The starting design is an antibody Fv set against the helices and an acidic loop of an HPt domain-containing protein from Algoriphagus. All structures and binding effects described here come from prediction rather than measurement.

Target: MTNNYPELHQRIAEMSEGDDDFKMELTMAIYNGLQELLQKYQEGHQEQDQVKIQQIRHKVKPTIAMFEFDDLAESLASGKEILESVGFGDQFTSHAEQFLNLVRKAITEVEYLTK

Starting design: VH: QVQLTESGPGLVAPSQSLSITCTVSGFSLSRRGVHWVRQPPGKGLEWLVVIWINGITGYNSALKSRLSISKDNSKSQVFLKMNSLQTDDTAMYYCARAHTMDYWGQGTTLTVSS VL: DIELTQSPATLSVTPGDSVSLSCRASQSVGTSLHWYQQKSHESPRLLIKYASKLESGIPSRFSGSGSGTDFTLSINSVETEDFGMYFCQQSSIFSSTFGGGTKLEIK

The predicted pose of the binder on its target:
Amino acid sequence: MTNNYPELHQRIAEMSEGDDDFKMELTMAIYNGLQELLQKYQEGHQEQDQVKIQQIRHKVKPTIAMFEFDDLAESLASGKEILESVGFGDQFTSHAEQFLNLVRKAITEVEYLTK
Amino acid sequence: QVQLTESGPGLVAPSQSLSITCTVSGFSLSRRGVHWVRQPPGKGLEWLVVIWINGITGYNSALKSRLSISKDNSKSQVFLKMNSLQTDDTAMYYCARAHTMDYWGQGTTLTVSS
Amino acid sequence: DIELTQSPATLSVTPGDSVSLSCRASQSVGTSLHWYQQKSHESPRLLIKYASKLESGIPSRFSGSGSGTDFTLSINSVETEDFGMYFCQQSSIFSSTFGGGTKLEIK
Repeated sequence: MTNNYPELHQRIAEMSEGDDDFKMELTMAIYNGLQELLQKYQEGHQEQDQVKIQQIRHKVKPTIAMFEFDDLAESLASGKEILESVGFGDQFTSHAEQFLNLVRKAITEVEYLTK
Repeated sequence: QVQLTESGPGLVAPSQSLSITCTVSGFSLSRRGVHWVRQPPGKGLEWLVVIWINGITGYNSALKSRLSISKDNSKSQVFLKMNSLQTDDTAMYYCARAHTMDYWGQGTTLTVSS
Repeated sequence: DIELTQSPATLSVTPGDSVSLSCRASQSVGTSLHWYQQKSHESPRLLIKYASKLESGIPSRFSGSGSGTDFTLSINSVETEDFGMYFCQQSSIFSSTFGGGTKLEIK
């Protein structure tokens, strides 16, 4: 597996403060947040629903910042700019395909930490 | 041993701002977060805010516009500020170690009265 | 926001009785629910974390159960030092809520 987030395990461990229950809570919160991001962003794109995309972007932003998913943060900012300037279309579709692939990779790496 | 100690002004007039400090010992703010919780006289506990080791925060949504939290790791201090105080902000204010609030301070009383 | 409803509001018992305190969440919180005791003029004390895990130093007569929306704190053979307030708390990384509390008092 490619390790796109080599510091993620250590960041979860630091935040969990040596408590295995808190470590599982954090890991599951990240996993569930990324799964919802994948689902709602894809739905928002398919439905051409800017509000749904804005809502999921705002909801996931604290988790992305806390655990330094920088590639997701940068891609979300790019998607916001595209929607605000030209709206849905080929440029946003290309962005969404790339973004959702990044989210799937992040989910895979987080899922590995649940085992 | 782990200790948290709150210090604050005690009595303030309405419309003024609250500033209270939580001083911690026996652990590092670089390794544990801190919550603020208040309790009005004769009432239950109300969660206010958390600050985590990386500076990320969470706020009680009803109070977010009036609250801010910050910390100074080198001084082992967490700072709570609340603006636009009213009489119903009268309460005991506690700081507690995150995550499950395993250690609490003794609390500091704030009375908001003209 | 998640609301936690504790019942009963007051529970009057004799030392030696066994009791159960209820906490119900307005939506599922998984097992991210914790229990605190607060005696008169004292700070709260963590008893149970993650629904069922006894905190270090807490007597084994305390236990917790439940998941999702329905949670129970049980005290087997109440002792005189157990009287006071009991609060449940739901936690997440960015927010938290306390229940309204249950007062455990001597009959």

Numbering runs sequentially along each chain. Binder residues are marked heavy or light, and the rest are the target's. Heavy W52 and I56 and light I93 and F94 cover a hydrophobic patch of target M15, F22, L26, P62 and M66. Heavy R32, light K49 and light K53 form salt bridges with target E17, D19 and D21, respectively. Heavy H99 hydrogen-bonds to D19, and light Y50 to E25. Each round mutates the parent sequence, the best design so far, and is compared with it.

## Round 1

Light Y50W/S91V is predicted to bind worse. The parent's light Y50, in CDR-L2, lies against D21 and E25, whereas light S91 only grazes E25. The variant has no reliable placement, but tryptophan is bulkier and lacks tyrosine's hydroxyl, which may matter beside these acids.

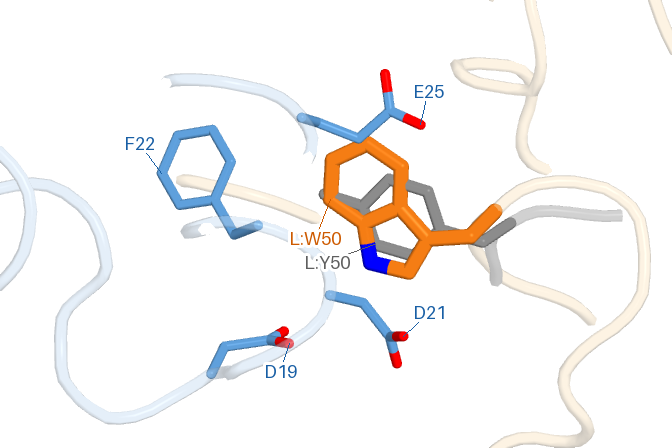
Light Y50W near target D21 and E25, with the old side chain gray, the new one orange and target residues blue. Only one of the repeated predictions is pictured each time, with dashes for its possible hydrogen bonds; the text follows the consensus of the predictions, so the two can differ.

## Round 2

Heavy I53L with light Y50R is computed to be strongly unfavorable. Heavy I53 only brushes E14 and M15, so losing the tyrosine is the likelier cause. Arginine looks suited to acidic neighbors, yet no dependable pose emerges.

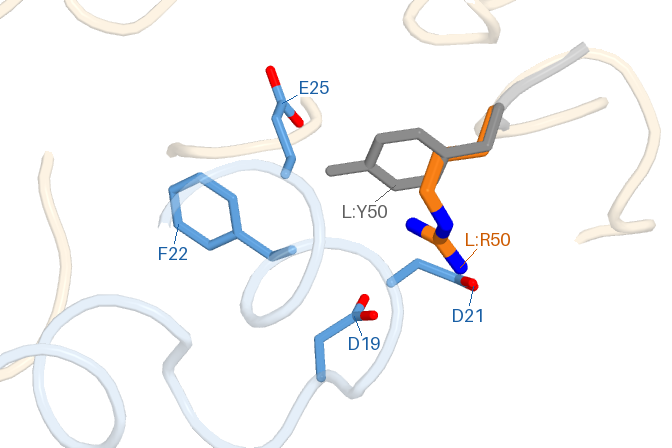
Light Y50R, overlaid on the parent's pose, near target D21 and E25.

## Round 3

With heavy H99Y and light Y50E, predicted binding is greatly reduced. The pose becomes uncertain. Heavy H99, in CDR-H3, normally engages D19 and F22, where tyrosine may fit poorly, and light E50 would bring negative charge toward D21 and E25.

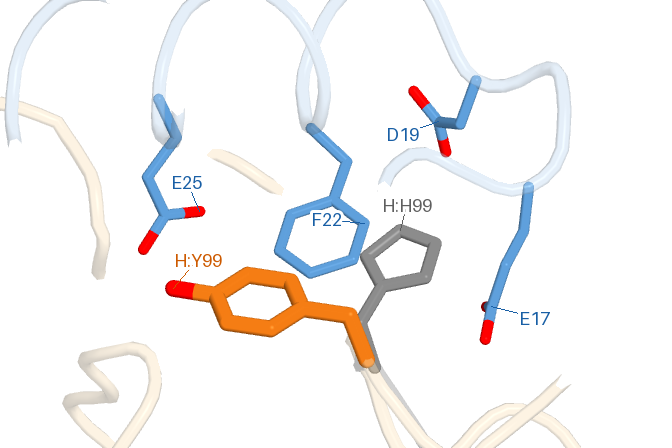
Heavy H99Y, overlaid on the parent's pose, near target E17, D19, F22 and E25.

## Round 4

Heavy R32Y with light K49R is predicted to bind more tightly. At light framework position 49, arginine's broad charged group pairs with both D19 and D21, where lysine reaches only D19. Heavy Y32 gives up the salt bridge to E17 but still rests against it, and heavy H99 gains a backbone hydrogen bond to E17. Either mutation could be responsible, and both enter the parent sequence.

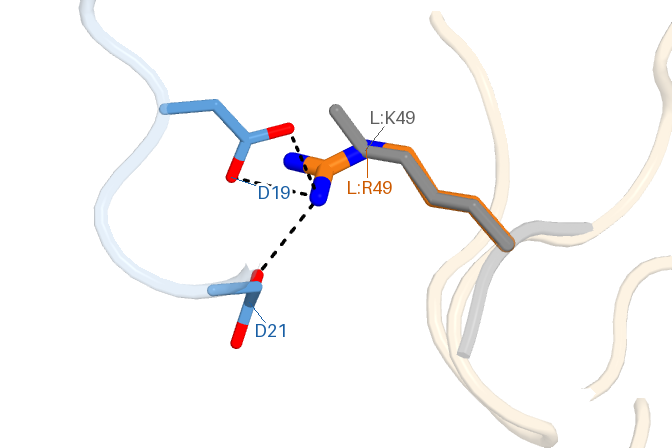
Light K49R beside target D19 and D21.

## Round 5

Heavy N54D with light I93D is computed to be unfavorable. Heavy D54 gains a salt bridge to R11, but light position 93, in CDR-L3, loses its hold on L26, M66 and F67. Heavy H99 and light R49 also let go of D19. A charge facing the hydrophobic patch probably costs more than the new ion pair returns.

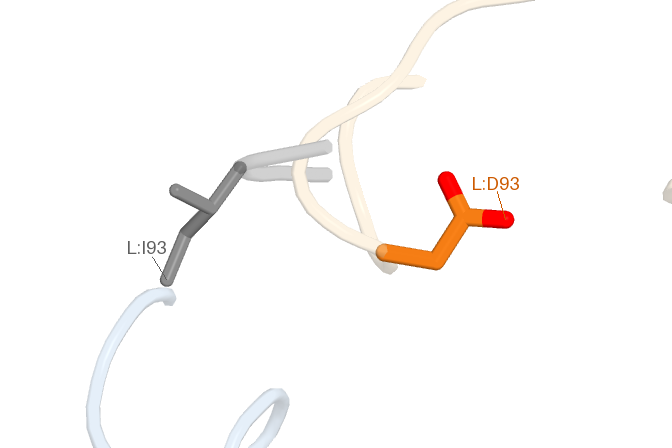
Light I93D, with the parent overlaid on the new pose and no target residue near enough to draw.

## Round 6

Predicted binding is essentially unchanged by light S32R/S91N. Light R32 leans on E25 in place of serine's hydrogen bond, and light N91 remains peripheral. Heavy H99 switches its hydrogen bond from D19 to E25. These exchanges may cancel out, and the parent stays.

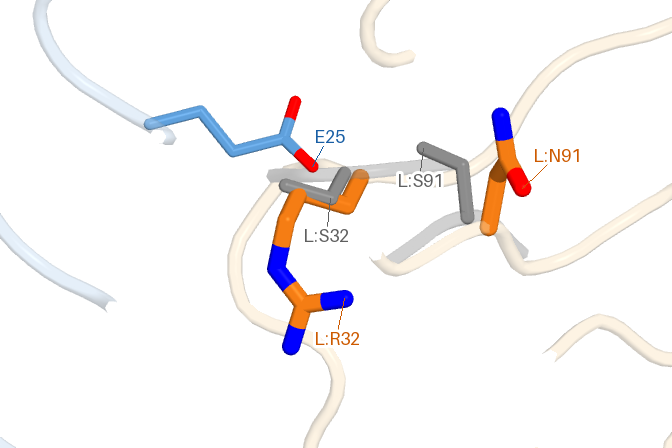
Light S32R/S91N beside target E25.

## Round 7

Heavy I53T with light F94H is predicted to bind far more weakly. Threonine loosens heavy position 53's packing on E14 and M15. Light H94 keeps P62 and T63 and adds a hydrogen bond to T63, but loses M66. Both mutations trade nonpolar contact for polarity, a plausible source of the loss.

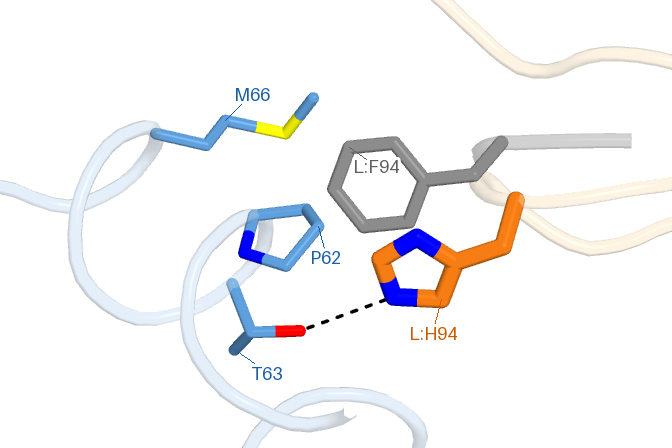
Light F94H beside target P62, T63 and M66.

## Round 8

For heavy I56V with light S91D, predicted binding is reduced. Heavy V56 retains M66 and also touches A65, while light D91 hardly meets E25. The contacts offer no clear explanation, though the two acids may repel.

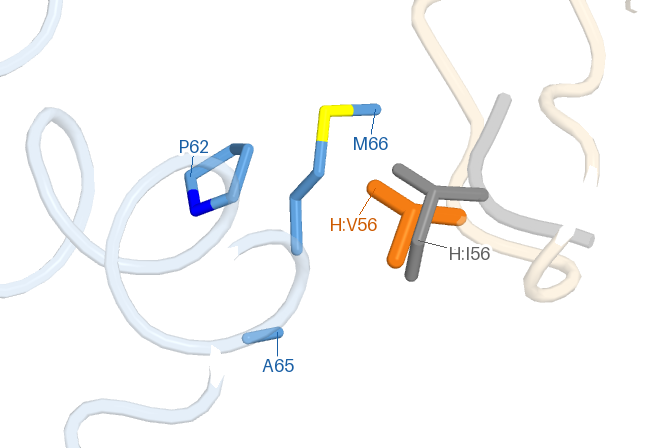
Heavy I56V beside target P62, A65 and M66.

## Round 9

Light S91R/F94E is predicted to bind worse. Glutamate abandons the phenylalanine's packing on P62, T63 and M66, a largely nonpolar surface with little to offer a charge. Light R91 forms no compensating salt bridge with E25, and heavy H99 loses its bond to D19.

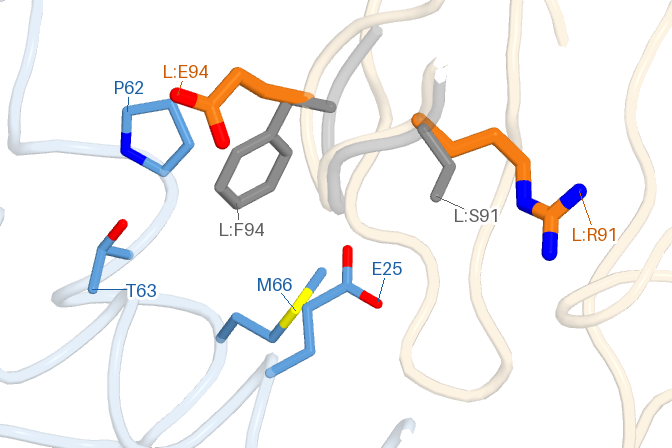
Light S91R/F94E near target E25, P62, T63 and M66.

## Round 10

Light R49K/Y50L is computed to be highly unfavorable. No trustworthy pose remains. Lysine at light 49 works in the starting pose, so suspicion falls mainly on leucine, which has neither a ring to lay against D21 and E25 nor a hydroxyl to bond with E25.

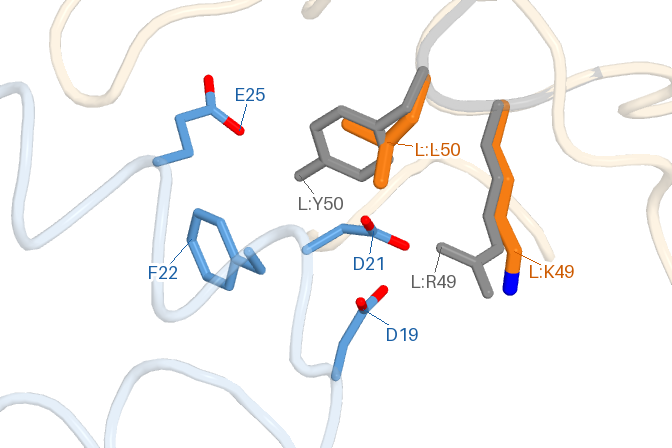
Light R49K/Y50L, overlaid on the parent's pose, near target D19, D21 and E25.

## Round 11

Heavy N54Y with light F94Y is predicted to bind much worse. Without a settled pose, the cause is unclear. Heavy N54 scarcely reaches M66, but light F94 is well packed, so an added hydroxyl there might be hard to accommodate.

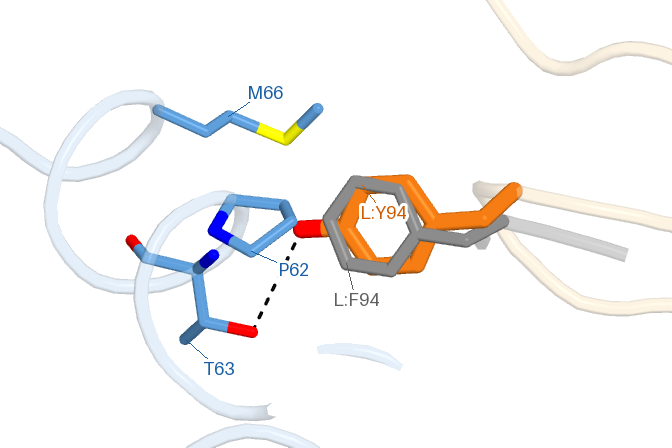
Light F94Y near target P62, T63 and M66.

## Round 12

Predicted binding is sharply reduced by heavy W52I with light F94S. Heavy W52, in CDR-H2, spans M15, F22 and M66, and light F94 covers the adjoining surface. Removing both rings probably strips away much of the hydrophobic core, and the variant cannot be placed with confidence.

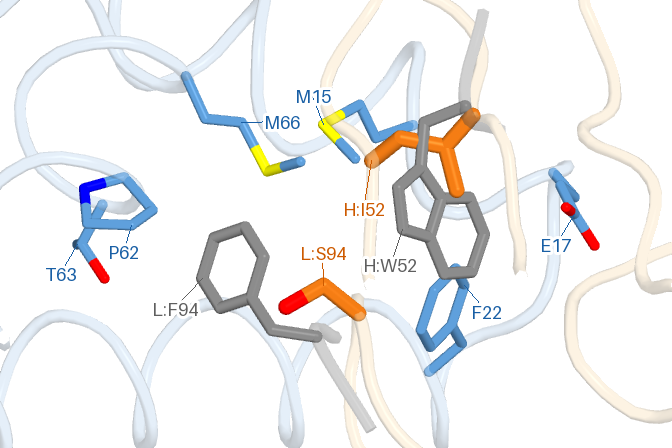
Heavy W52I and light F94S, overlaid on the parent's pose, near target M15, F22, P62 and M66.

## Round 13

Heavy N54F with light S92G is computed to be favorable. Heavy F54 packs against R11, replacing asparagine's faint contact with M66, and an aromatic face can suit arginine's flat charged group. Light G92 drops a marginal contact with E25, and light I93 loses F67. The new packing may explain the gain, though it is not tested alone. Both mutations are carried forward.

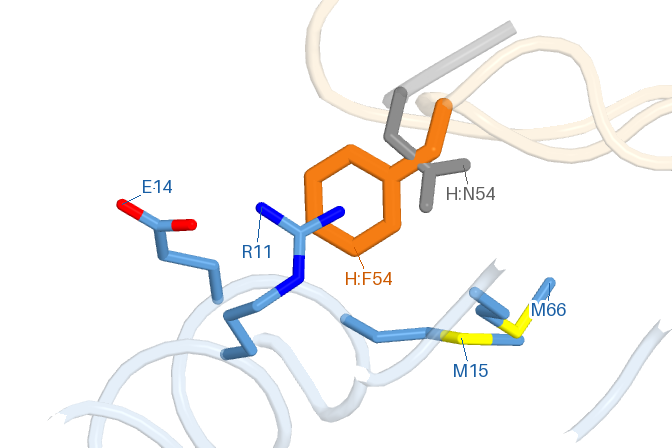
Heavy N54F among target R11, E14, M15 and M66.

## Round 14

With heavy G33A/I56V, predicted binding is improved. Heavy A33 makes a backbone hydrogen bond to E17, where glycine has no stable contact, perhaps because alanine steadies CDR-H1. Heavy V56 keeps M66. Since valine also appears in round 8's losing pair, it may simply be tolerated. Both join the parent sequence.

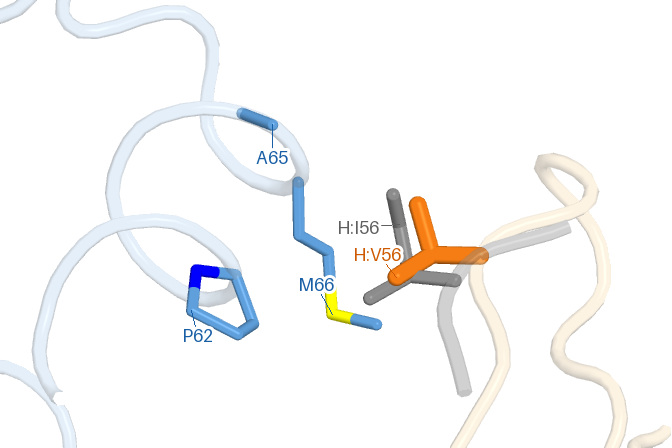
Heavy I56V near target P62, A65 and M66.

## Round 15

Heavy A98L with light I93M is predicted to bind much more weakly. The larger heavy L98 presses on E17, while neighboring heavy H99 loses its backbone bond to E17 and its packing on E25, suggesting crowding. Light M93 keeps L26 but exchanges F22 and M66 for A29 and F67, so hydrophobicity alone does not preserve the fit.

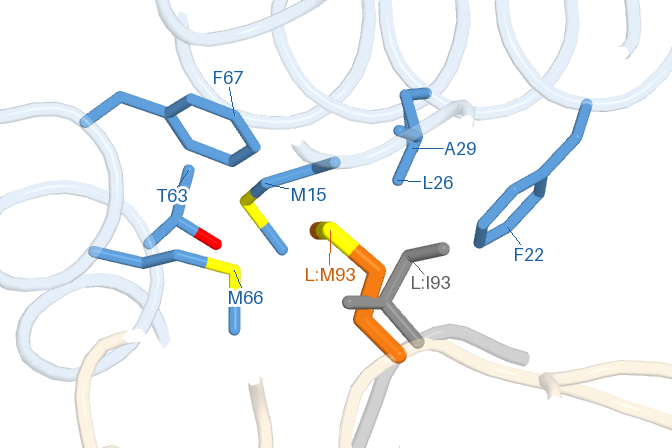
Light I93M among target F22, L26, A29, M66 and F67.

## Round 16

Light K53F/S91D is computed to be very unfavorable. Phenylalanine cannot replace light K53's salt bridge to D21, and aspartate puts an acid where light S91 now hydrogen-bonds to E25. Both probably spoil the charge match, although no firm pose is available to show it.

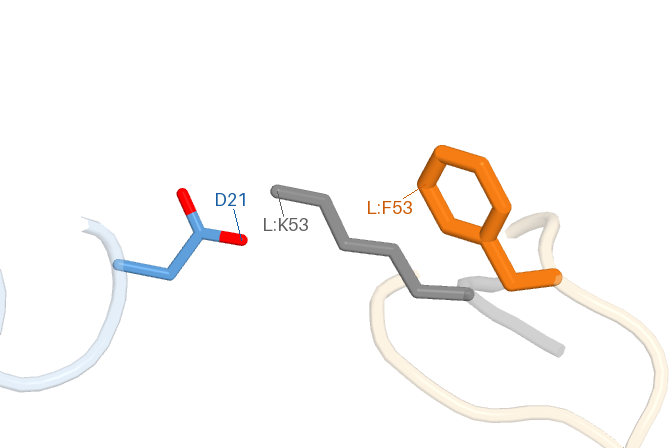
Light K53F near target D21.

## What the target wants

The best design comes from round 14 and is predicted to bind far better than the start, with a confidently modelled interface. It carries heavy R32Y/G33A/N54F/I56V and light K49R/S92G.

Final design: VH: QVQLTESGPGLVAPSQSLSITCTVSGFSLSRYAVHWVRQPPGKGLEWLVVIWIFGVTGYNSALKSRLSISKDNSKSQVFLKMNSLQTDDTAMYYCARAHTMDYWGQGTTLTVSS VL: DIELTQSPATLSVTPGDSVSLSCRASQSVGTSLHWYQQKSHESPRLLIRYASKLESGIPSRFSGSGSGTDFTLSINSVETEDFGMYFCQQSGIFSSTFGGGTKLEIK

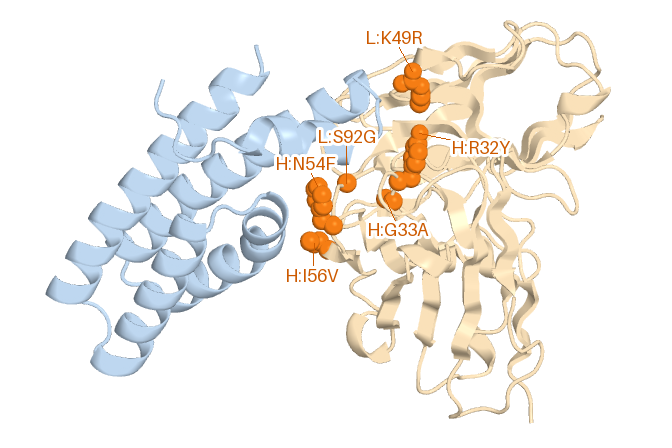
The final complex, with the target pale blue, the binder pale orange and side chains that differ from the start as orange spheres.

Because the mutations come in pairs, individual preferences are inferences. On the hydrophobic patch around M15, F22, L26, P62 and M66, the predictions favor closely fitting nonpolar side chains: heavy W52, I53 and V56, and light I93 and F94. Heavy F54 extends this surface toward R11 and E14.

Along the acidic stretch, they favor positive charges at light R49 and K53 for D19 and D21, and hydrogen bonds to E25 from light Y50, S32 and S91 and heavy H99. E17 is met by the ring of heavy Y32 and by backbone hydrogen bonds with heavy A33 and H99.

They argue against replacing light Y50 or F94, even with another aromatic residue. Other things to avoid are charges on the hydrophobic patch, acids near E25 and extra bulk at heavy 98.